Designing a minibinder against a 2'-5' RNA ligase family protein

The target is a 2'-5' RNA ligase family protein, or possibly one domain of it.

Target sequence: MRAAETAYPVEKHMASVSLVFDDEQNAYLQELSEKMNLDFGEFIPHVTLINVTEQDMPRLKAAAAALPVLDKLVLDGVNFLPDKAGNCVWVELRTQKTAWMVEARQRLLAALDGIHPGLDVDGFRPHITLGCVEAGTLDDVNMSAIPGQLPVITEPRAAACYNGVHGKVVEVVE

Starting minibinder, 65 residues: GYVLEGSDPDDDDPDVLYVRVSPVELTEADIRLIKRFIAEAVRLVREEGPSEAAKRVRRRKPLSQ

Structure prediction before any mutation:
């Protein structure tokens, strides 16, 4: 039996440093997901900056606190992604990969060396997951709910987070 | 929600397969076409594997203007 080298096992995405948002932005994103008829699940809206293989929360908190001044997120698309088995379709908002995000990722790679699974800047694909649908129910997705202009998220904050079974944030460590 | 055992899309996987929609007002014809492309992407992943499906989907023109 051979493991696929292109995917991280769910248990290897134990925690993250992620961007999280205020209640107003979270409500907007959750409402958009609902209007699109997506299964948002129990995860919290976020942009993952780095996934790690260990729940070293003091180290993650220190790394998040040490990041330079964060700036706005600019959303520039909606992506539809079959999972590797073709059983569901994930839906996400693409964020621009701006200079401040690249610098944040670079600093986190250095600060969390030894506990991330060989990540780098070139593979950094920042996004906000809105939810998923089973592949057989794709016709139920309401694409008319996608606005003609996506918002700007003005004040993201970096936090240490616990991840759930899909490697998505389920709890923010304050 | 329903939890599947398949791998999640990962920001560090160069073979991530996706269909991108630009943030424009979509017509009914646009929506029908996008859903056909997504369904084809699902079919390709199931039949040929995610790496080959991603190569084929990325060569298609975007549906946005």

The site includes the target's strand from Asp76 to Pro82, the loop after it, and a nearby stretch from Ala135 to Leu150. All effects on binding described here, like the structures themselves, are computed rather than measured. Edits are always in the binder, and each mutant is made from the running best, initially the starting design.

Problem. What follows from Tyr18→Thr in the second strand, Val24→Asn in a loop and Ile31→Ser in the first helix?

Solution. Predicted binding is essentially unchanged, so the starting design stays. Thr18 keeps tyrosine's contacts with the target's Asn79 and Leu81, and position 24 remains peripheral. Ser31 loses the target's Ser144 but retains Met143, suggesting that these positions tolerate smaller side chains.

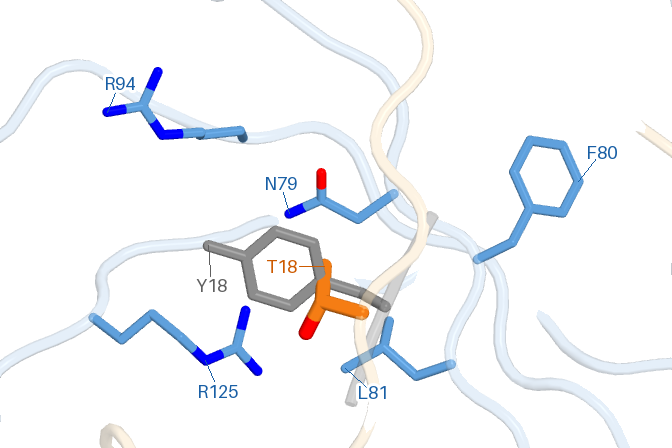
Tyr18→Thr, old side chain in gray and new in orange, with target residues including Asn79 and Leu81 in blue. Here and below, any dashes link polar atoms that lie close in one sampled model; the description keeps to bonds found in a majority of the models.

Problem. Does the loop edit Asp8→Glu make a difference?

Solution. Affinity is expected to stay about level, and the edit is dropped. Aspartate has no lasting contact, whereas the longer glutamate forms a salt bridge with the target's Lys168 and hydrogen bonds to His127 and Thr129. Repulsion from the target's Glu92 may offset these gains.

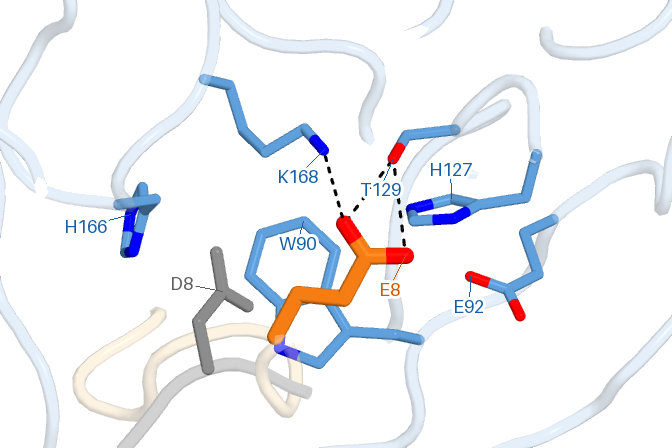
Asp8→Glu near the target's Glu92, His127, Thr129 and Lys168.

Problem. How does a mutant fare with Pro9→Leu in a loop, plus Ile38→Asn and Ala41→Gly in the first helix?

Solution. It is predicted to destabilize the complex greatly and is discarded. Its placement on the target is too uncertain to read contacts from. Ile38 normally rests against the target's Phe80, Val89 and Leu138, a greasy patch ill suited to asparagine, and glycine may loosen the helix, but no edit is isolated.

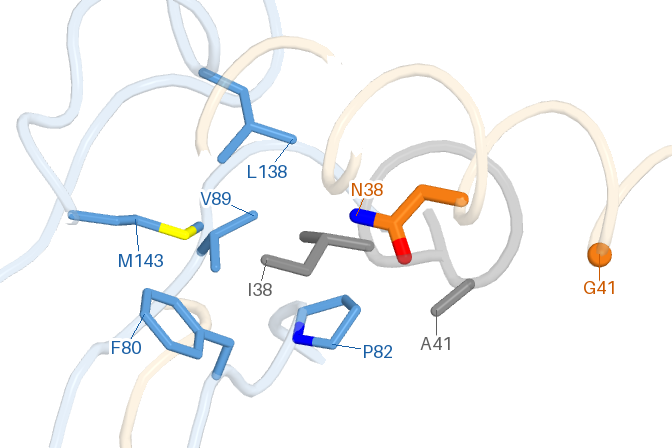
Ile38→Asn and Ala41→Gly, laid onto the earlier pose, with the target's Phe80, Pro82, Val89 and Leu138.

Problem. What does Arg20→Phe do in the second strand?

Solution. This edit is expected to enhance affinity, and the mutant becomes the running best. Arginine lies against the target's Arg94, bringing like charges together. Phenylalanine keeps that contact and also covers the target's Asp76 and Gly77, so relief of repulsion and added packing probably both contribute.

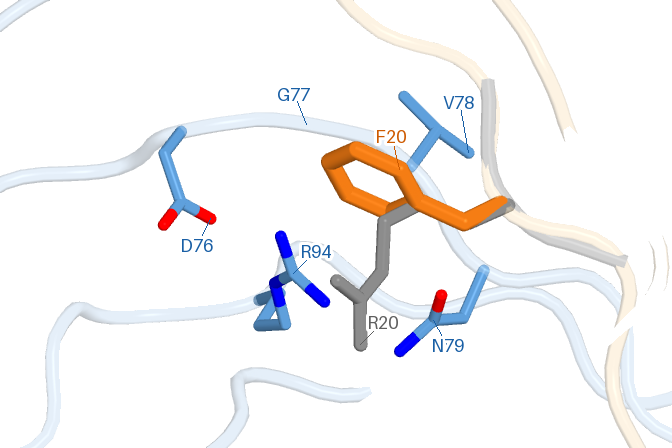
Arg20→Phe beside the target's Asp76, Gly77 and Arg94.

Problem. What happens when Phe20→Tyr joins Leu17→Arg and Pro23→Leu in the flanking loops?

Solution. The modelled interaction gets weaker, so the running best stands. Tyr20 adds hydrogen bonds to the target's Asp76 backbone and Arg94, Leu23 keeps proline's contacts with the target's Asp76 and Leu150, and position 17 stays marginal. However, the binder's helix loses contacts at Ile31 and Val45, perhaps because proline's rigidity helps position it.

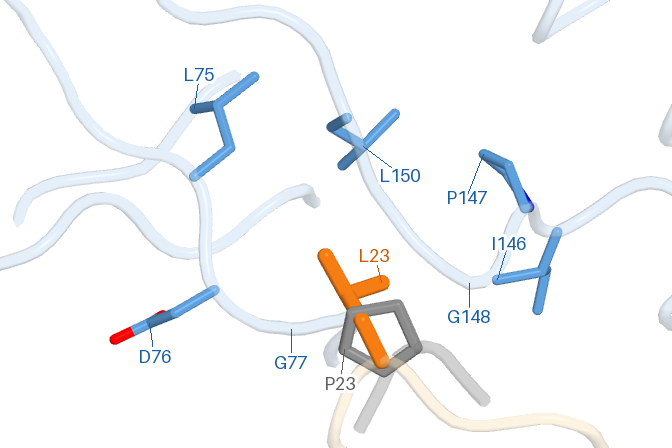
Pro23→Leu with the target's Asp76, Gly77 and Leu150.

Problem. And if Phe20→Tyr is paired with Val42→Ala in the first helix?

Solution. The pair is predicted to impair binding and is set aside. Tyrosine makes the same hydrogen bonds again. Val42 spans the target's Pro82, Gly86 and Ala135, while alanine reaches only Pro82, making lost packing a plausible cause.

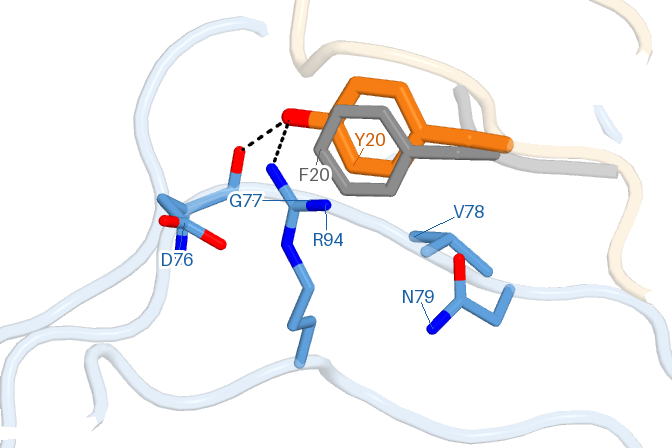
Phe20→Tyr beside the target's Asp76, Gly77 and Arg94.

Problem. What comes of Pro23→Arg together with Ile31→Gln?

Solution. These edits are expected to reduce affinity, and neither is kept. Arg23 gives up proline's hold on the target's Asp76 and Leu150. Gln31 still meets the target's Met143 and hydrogen bonds to Ser144, so position 23 seems the likelier source of the loss.

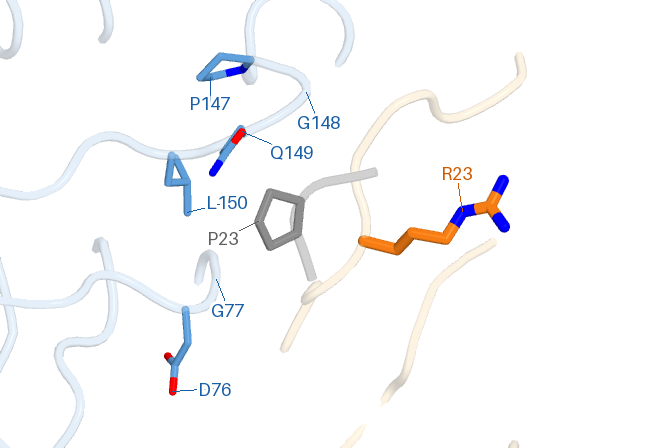
Pro23→Arg near the target's Asp76, Gly148 and Leu150.

Problem. How does Val16→Ile, in the loop before the second strand, compare?

Solution. The modelled interaction is about as strong as before, and valine stays. Both side chains touch the target's Leu81. Isoleucine also reaches the target's Arg125, apparently to little effect.

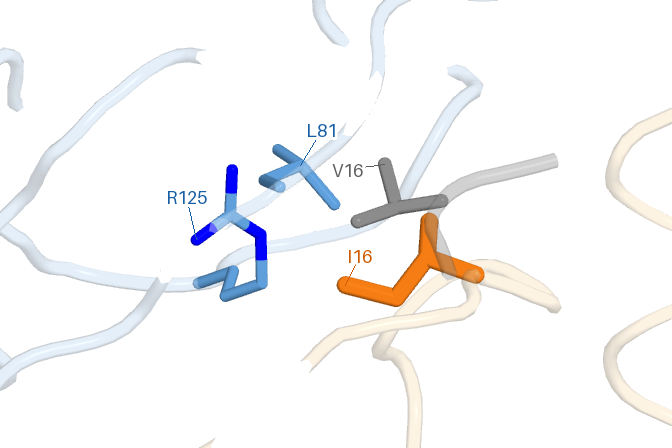
Val16→Ile with the target's Leu81 and Arg125.

Problem. What is the effect of Val21→Leu in the second strand with Ile38→Leu and Val45→Leu in the first helix?

Solution. The mutant is predicted to impair binding severely and is dropped. Leu21 keeps its backbone hydrogen bond to the target's Val78, Leu38 trades the target's Val89 for Pro82, and Leu45 adds the target's Gly86. The binder's Tyr18 and Ala41 lose some packing. These modest shifts do not explain so large a loss, though the leucines together may crowd the interface.

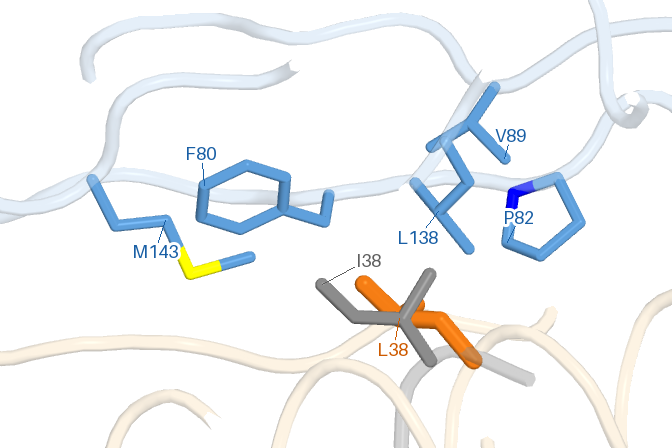
Ile38→Leu among the target's Phe80, Pro82, Val89 and Leu138.

Problem. What does Pro50→Asp do in the second helix?

Solution. It is predicted to destabilize the complex, so proline remains. Pro50 leans on the target's Lys84, whereas aspartate finds no stable partner despite its complementary charge. The binder shifts position, and new contacts at its Asp8, Pro9 and Phe20 apparently fail to compensate.

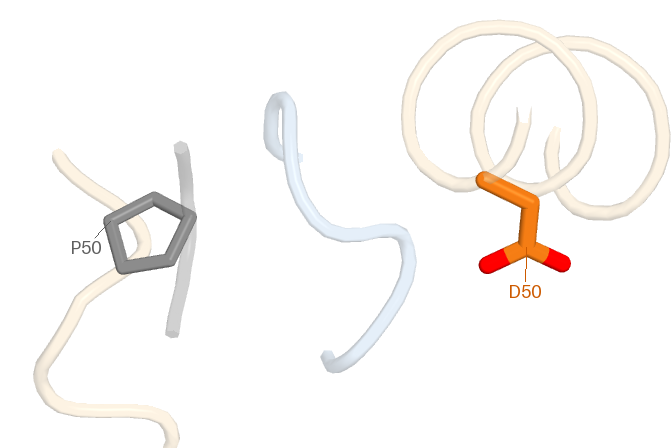
Pro50→Asp, with the old binder laid onto the new pose and no target residue near enough to draw.

Problem. How do Val19→Ser in the second strand, Leu26→Tyr in a loop and Val42→Tyr in the first helix fare together?

Solution. The modelled interaction gets much weaker, and the mutant is rejected. No reliable binding geometry emerges. In the running best, Val19 pairs with the backbone of the target's Phe80, and Leu26 only grazes the surface. Serine may weaken the strand, or Tyr42 may overfill valine's space, but these possibilities cannot be separated.

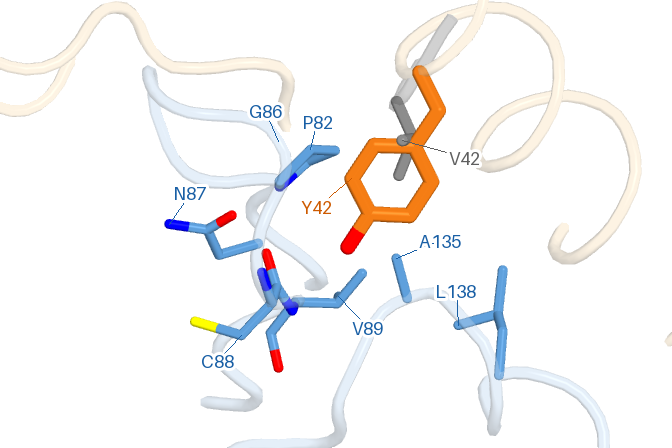
Val42→Tyr with the target's Pro82, Gly86 and Ala135.

Problem. What results from Asp13→Asn in a loop, Lys35→Arg in the first helix and Ser51→Ala in the second?

Solution. The combination is predicted to improve binding and becomes the running best. Arg35 preserves lysine's hydrogen bonds to the backbone of the target's Asp139 and Val141 and adds a salt bridge with Asp139. Position 13 only brushes the target, and position 51 has no steady contact. The bridge may help, though no single edit can be credited.

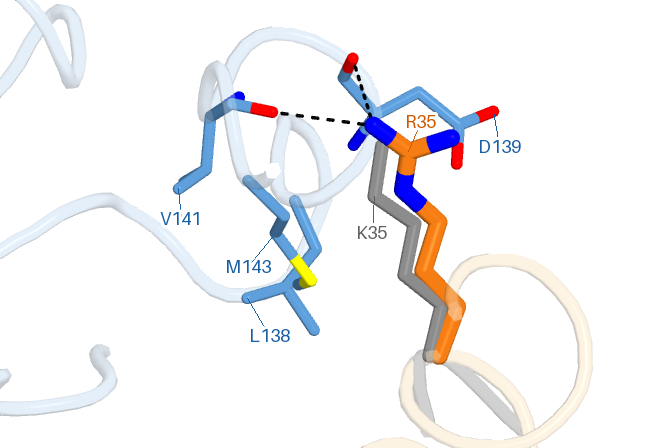
Lys35→Arg beside the target's Asp139, Val141 and Met143.

Problem. What about Glu5→Leu in the first strand with Phe37→Met in the first helix?

Solution. This mutant is predicted to stabilize the complex, and both edits are carried forward. Glu5 lies just within reach of the target's Arg94, but neither new residue holds the target, so direct contacts offer no explanation. The binder may settle differently: its Leu26 now meets the target's Ile146, and its Arg35 bonds to the target's Leu138 backbone while losing the Asp139 salt bridge.

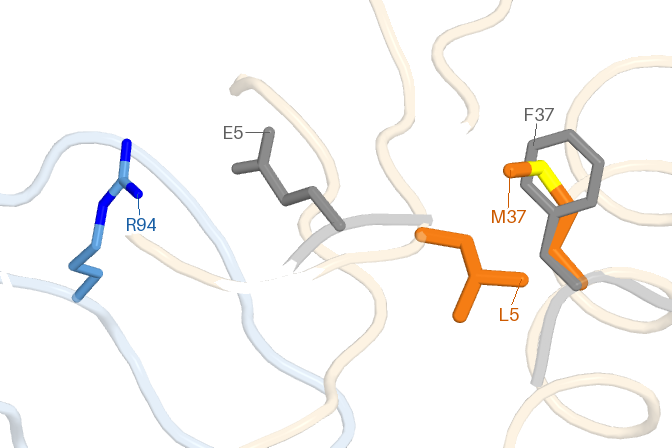
Glu5→Leu and Phe37→Met with the target's Arg94.

Problem. What does Ile38→Leu do on its own?

Solution. Little change in affinity is expected, and isoleucine stays. Leucine covers the same target residues, Phe80, Val89 and Leu138, although the binder's Ala41 and Val42 lose contacts. The earlier loss with three leucines therefore probably involves the other edits or their combination.

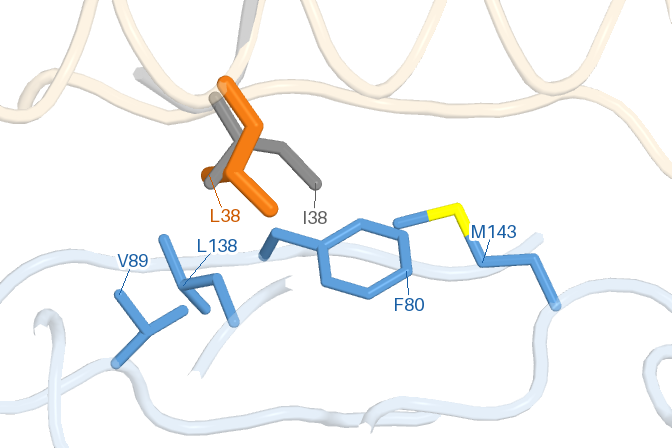
Ile38→Leu against the target's Phe80, Val89 and Leu138.

Problem. How does Ala41→Asp in the first helix turn out?

Solution. It is expected to reduce affinity sharply and is not kept. Both residues touch the target's Pro82, but aspartate presses a charge against that nonpolar ring, probably shedding water without gaining a partner. The binder's Leu26 and Arg35 also lose their recently gained contacts.

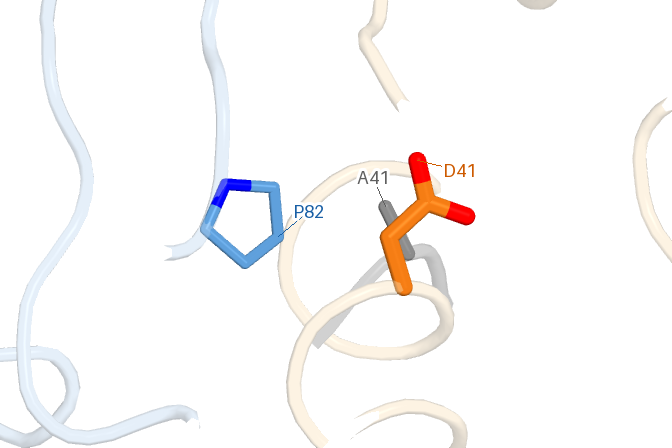
Ala41→Asp beside the target's Pro82.

Problem. What follows from combining Phe20→Tyr and Ile31→Glu with the loop edit Glu25→Asn?

Solution. Predicted binding hardly moves, leaving the running best in place. Tyr20 adds its usual hydrogen bonds, and Glu31 keeps isoleucine's packing while bonding to the target's Ser144 backbone. Asn25 draws away from the target's Gly148. The new polar bonds may merely replace bonds to water.

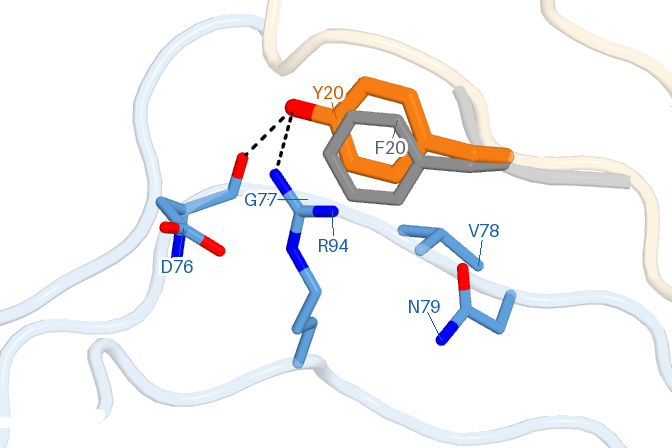
Phe20→Tyr with the target's Asp76, Gly77 and Arg94.

Problem. What happens on reverting with Arg35→Lys?

Solution. The complex is predicted to be about equally stable, and arginine is retained. Lysine bonds to the target's backbone at Asp139 instead of Leu138 and Val141, and still touches Met143. Either long, positive side chain seems adequate, which cautions against crediting arginine alone for the earlier gain.

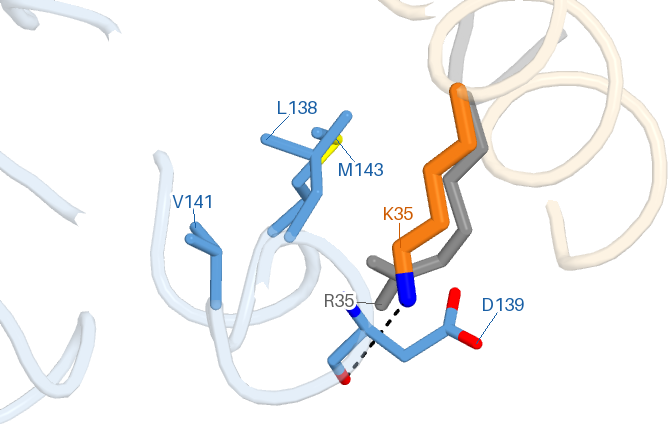
Arg35→Lys near the target's Leu138, Asp139, Val141 and Met143.

The overall best design carries Glu5→Leu, Asp13→Asn, Arg20→Phe, Lys35→Arg, Phe37→Met and Ser51→Ala. It is predicted to bind far better than the starting design, with a confidently modelled interface.

Final sequence: GYVLLGSDPDDDNPDVLYVFVSPVELTEADIRLIRRMIAEAVRLVREEGPAEAAKRVRRRKPLSQ

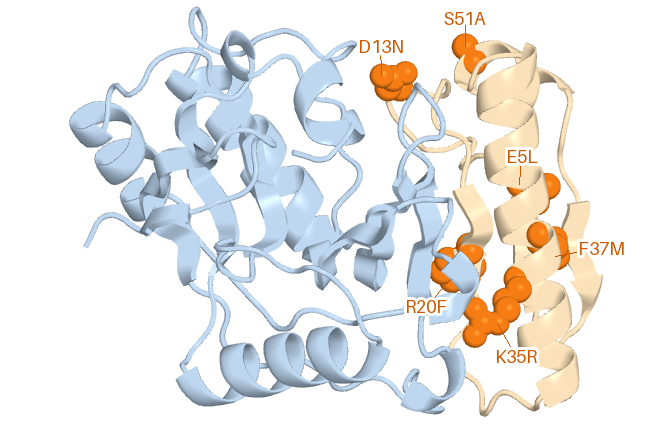
The final complex, with the target in pale blue, the binder in pale orange and side chains that differ from the start as orange spheres.

The predictions favor a binder that pairs a strand with this target and lays a helix alongside. The binder's Val19 and Val21 make backbone hydrogen bonds to the target's Phe80 and Val78. Between them, position 20 does better with an uncharged aromatic ring than with a positive charge facing the target's Arg94.

Along the binder's helix, the predictions favor a branched hydrophobic residue at 38, alanine at 41 and valines at 42 and 45, covering the surface around the target's Phe80 and Pro82. Position 35 accepts arginine or lysine to reach the target's backbone, while position 31 tolerates polar replacements. The binder's Pro23 and Pro50 appear worth keeping.

The clearest thing to avoid is aspartate at binder position 41. Combined edits also warn, less directly, against a polar residue at 38, resizing Val42, or enlarging the valines at 21 and 45 together. Extra hydrogen bonds and salt bridges do not reliably raise predicted affinity, so preserving the close nonpolar fit comes first.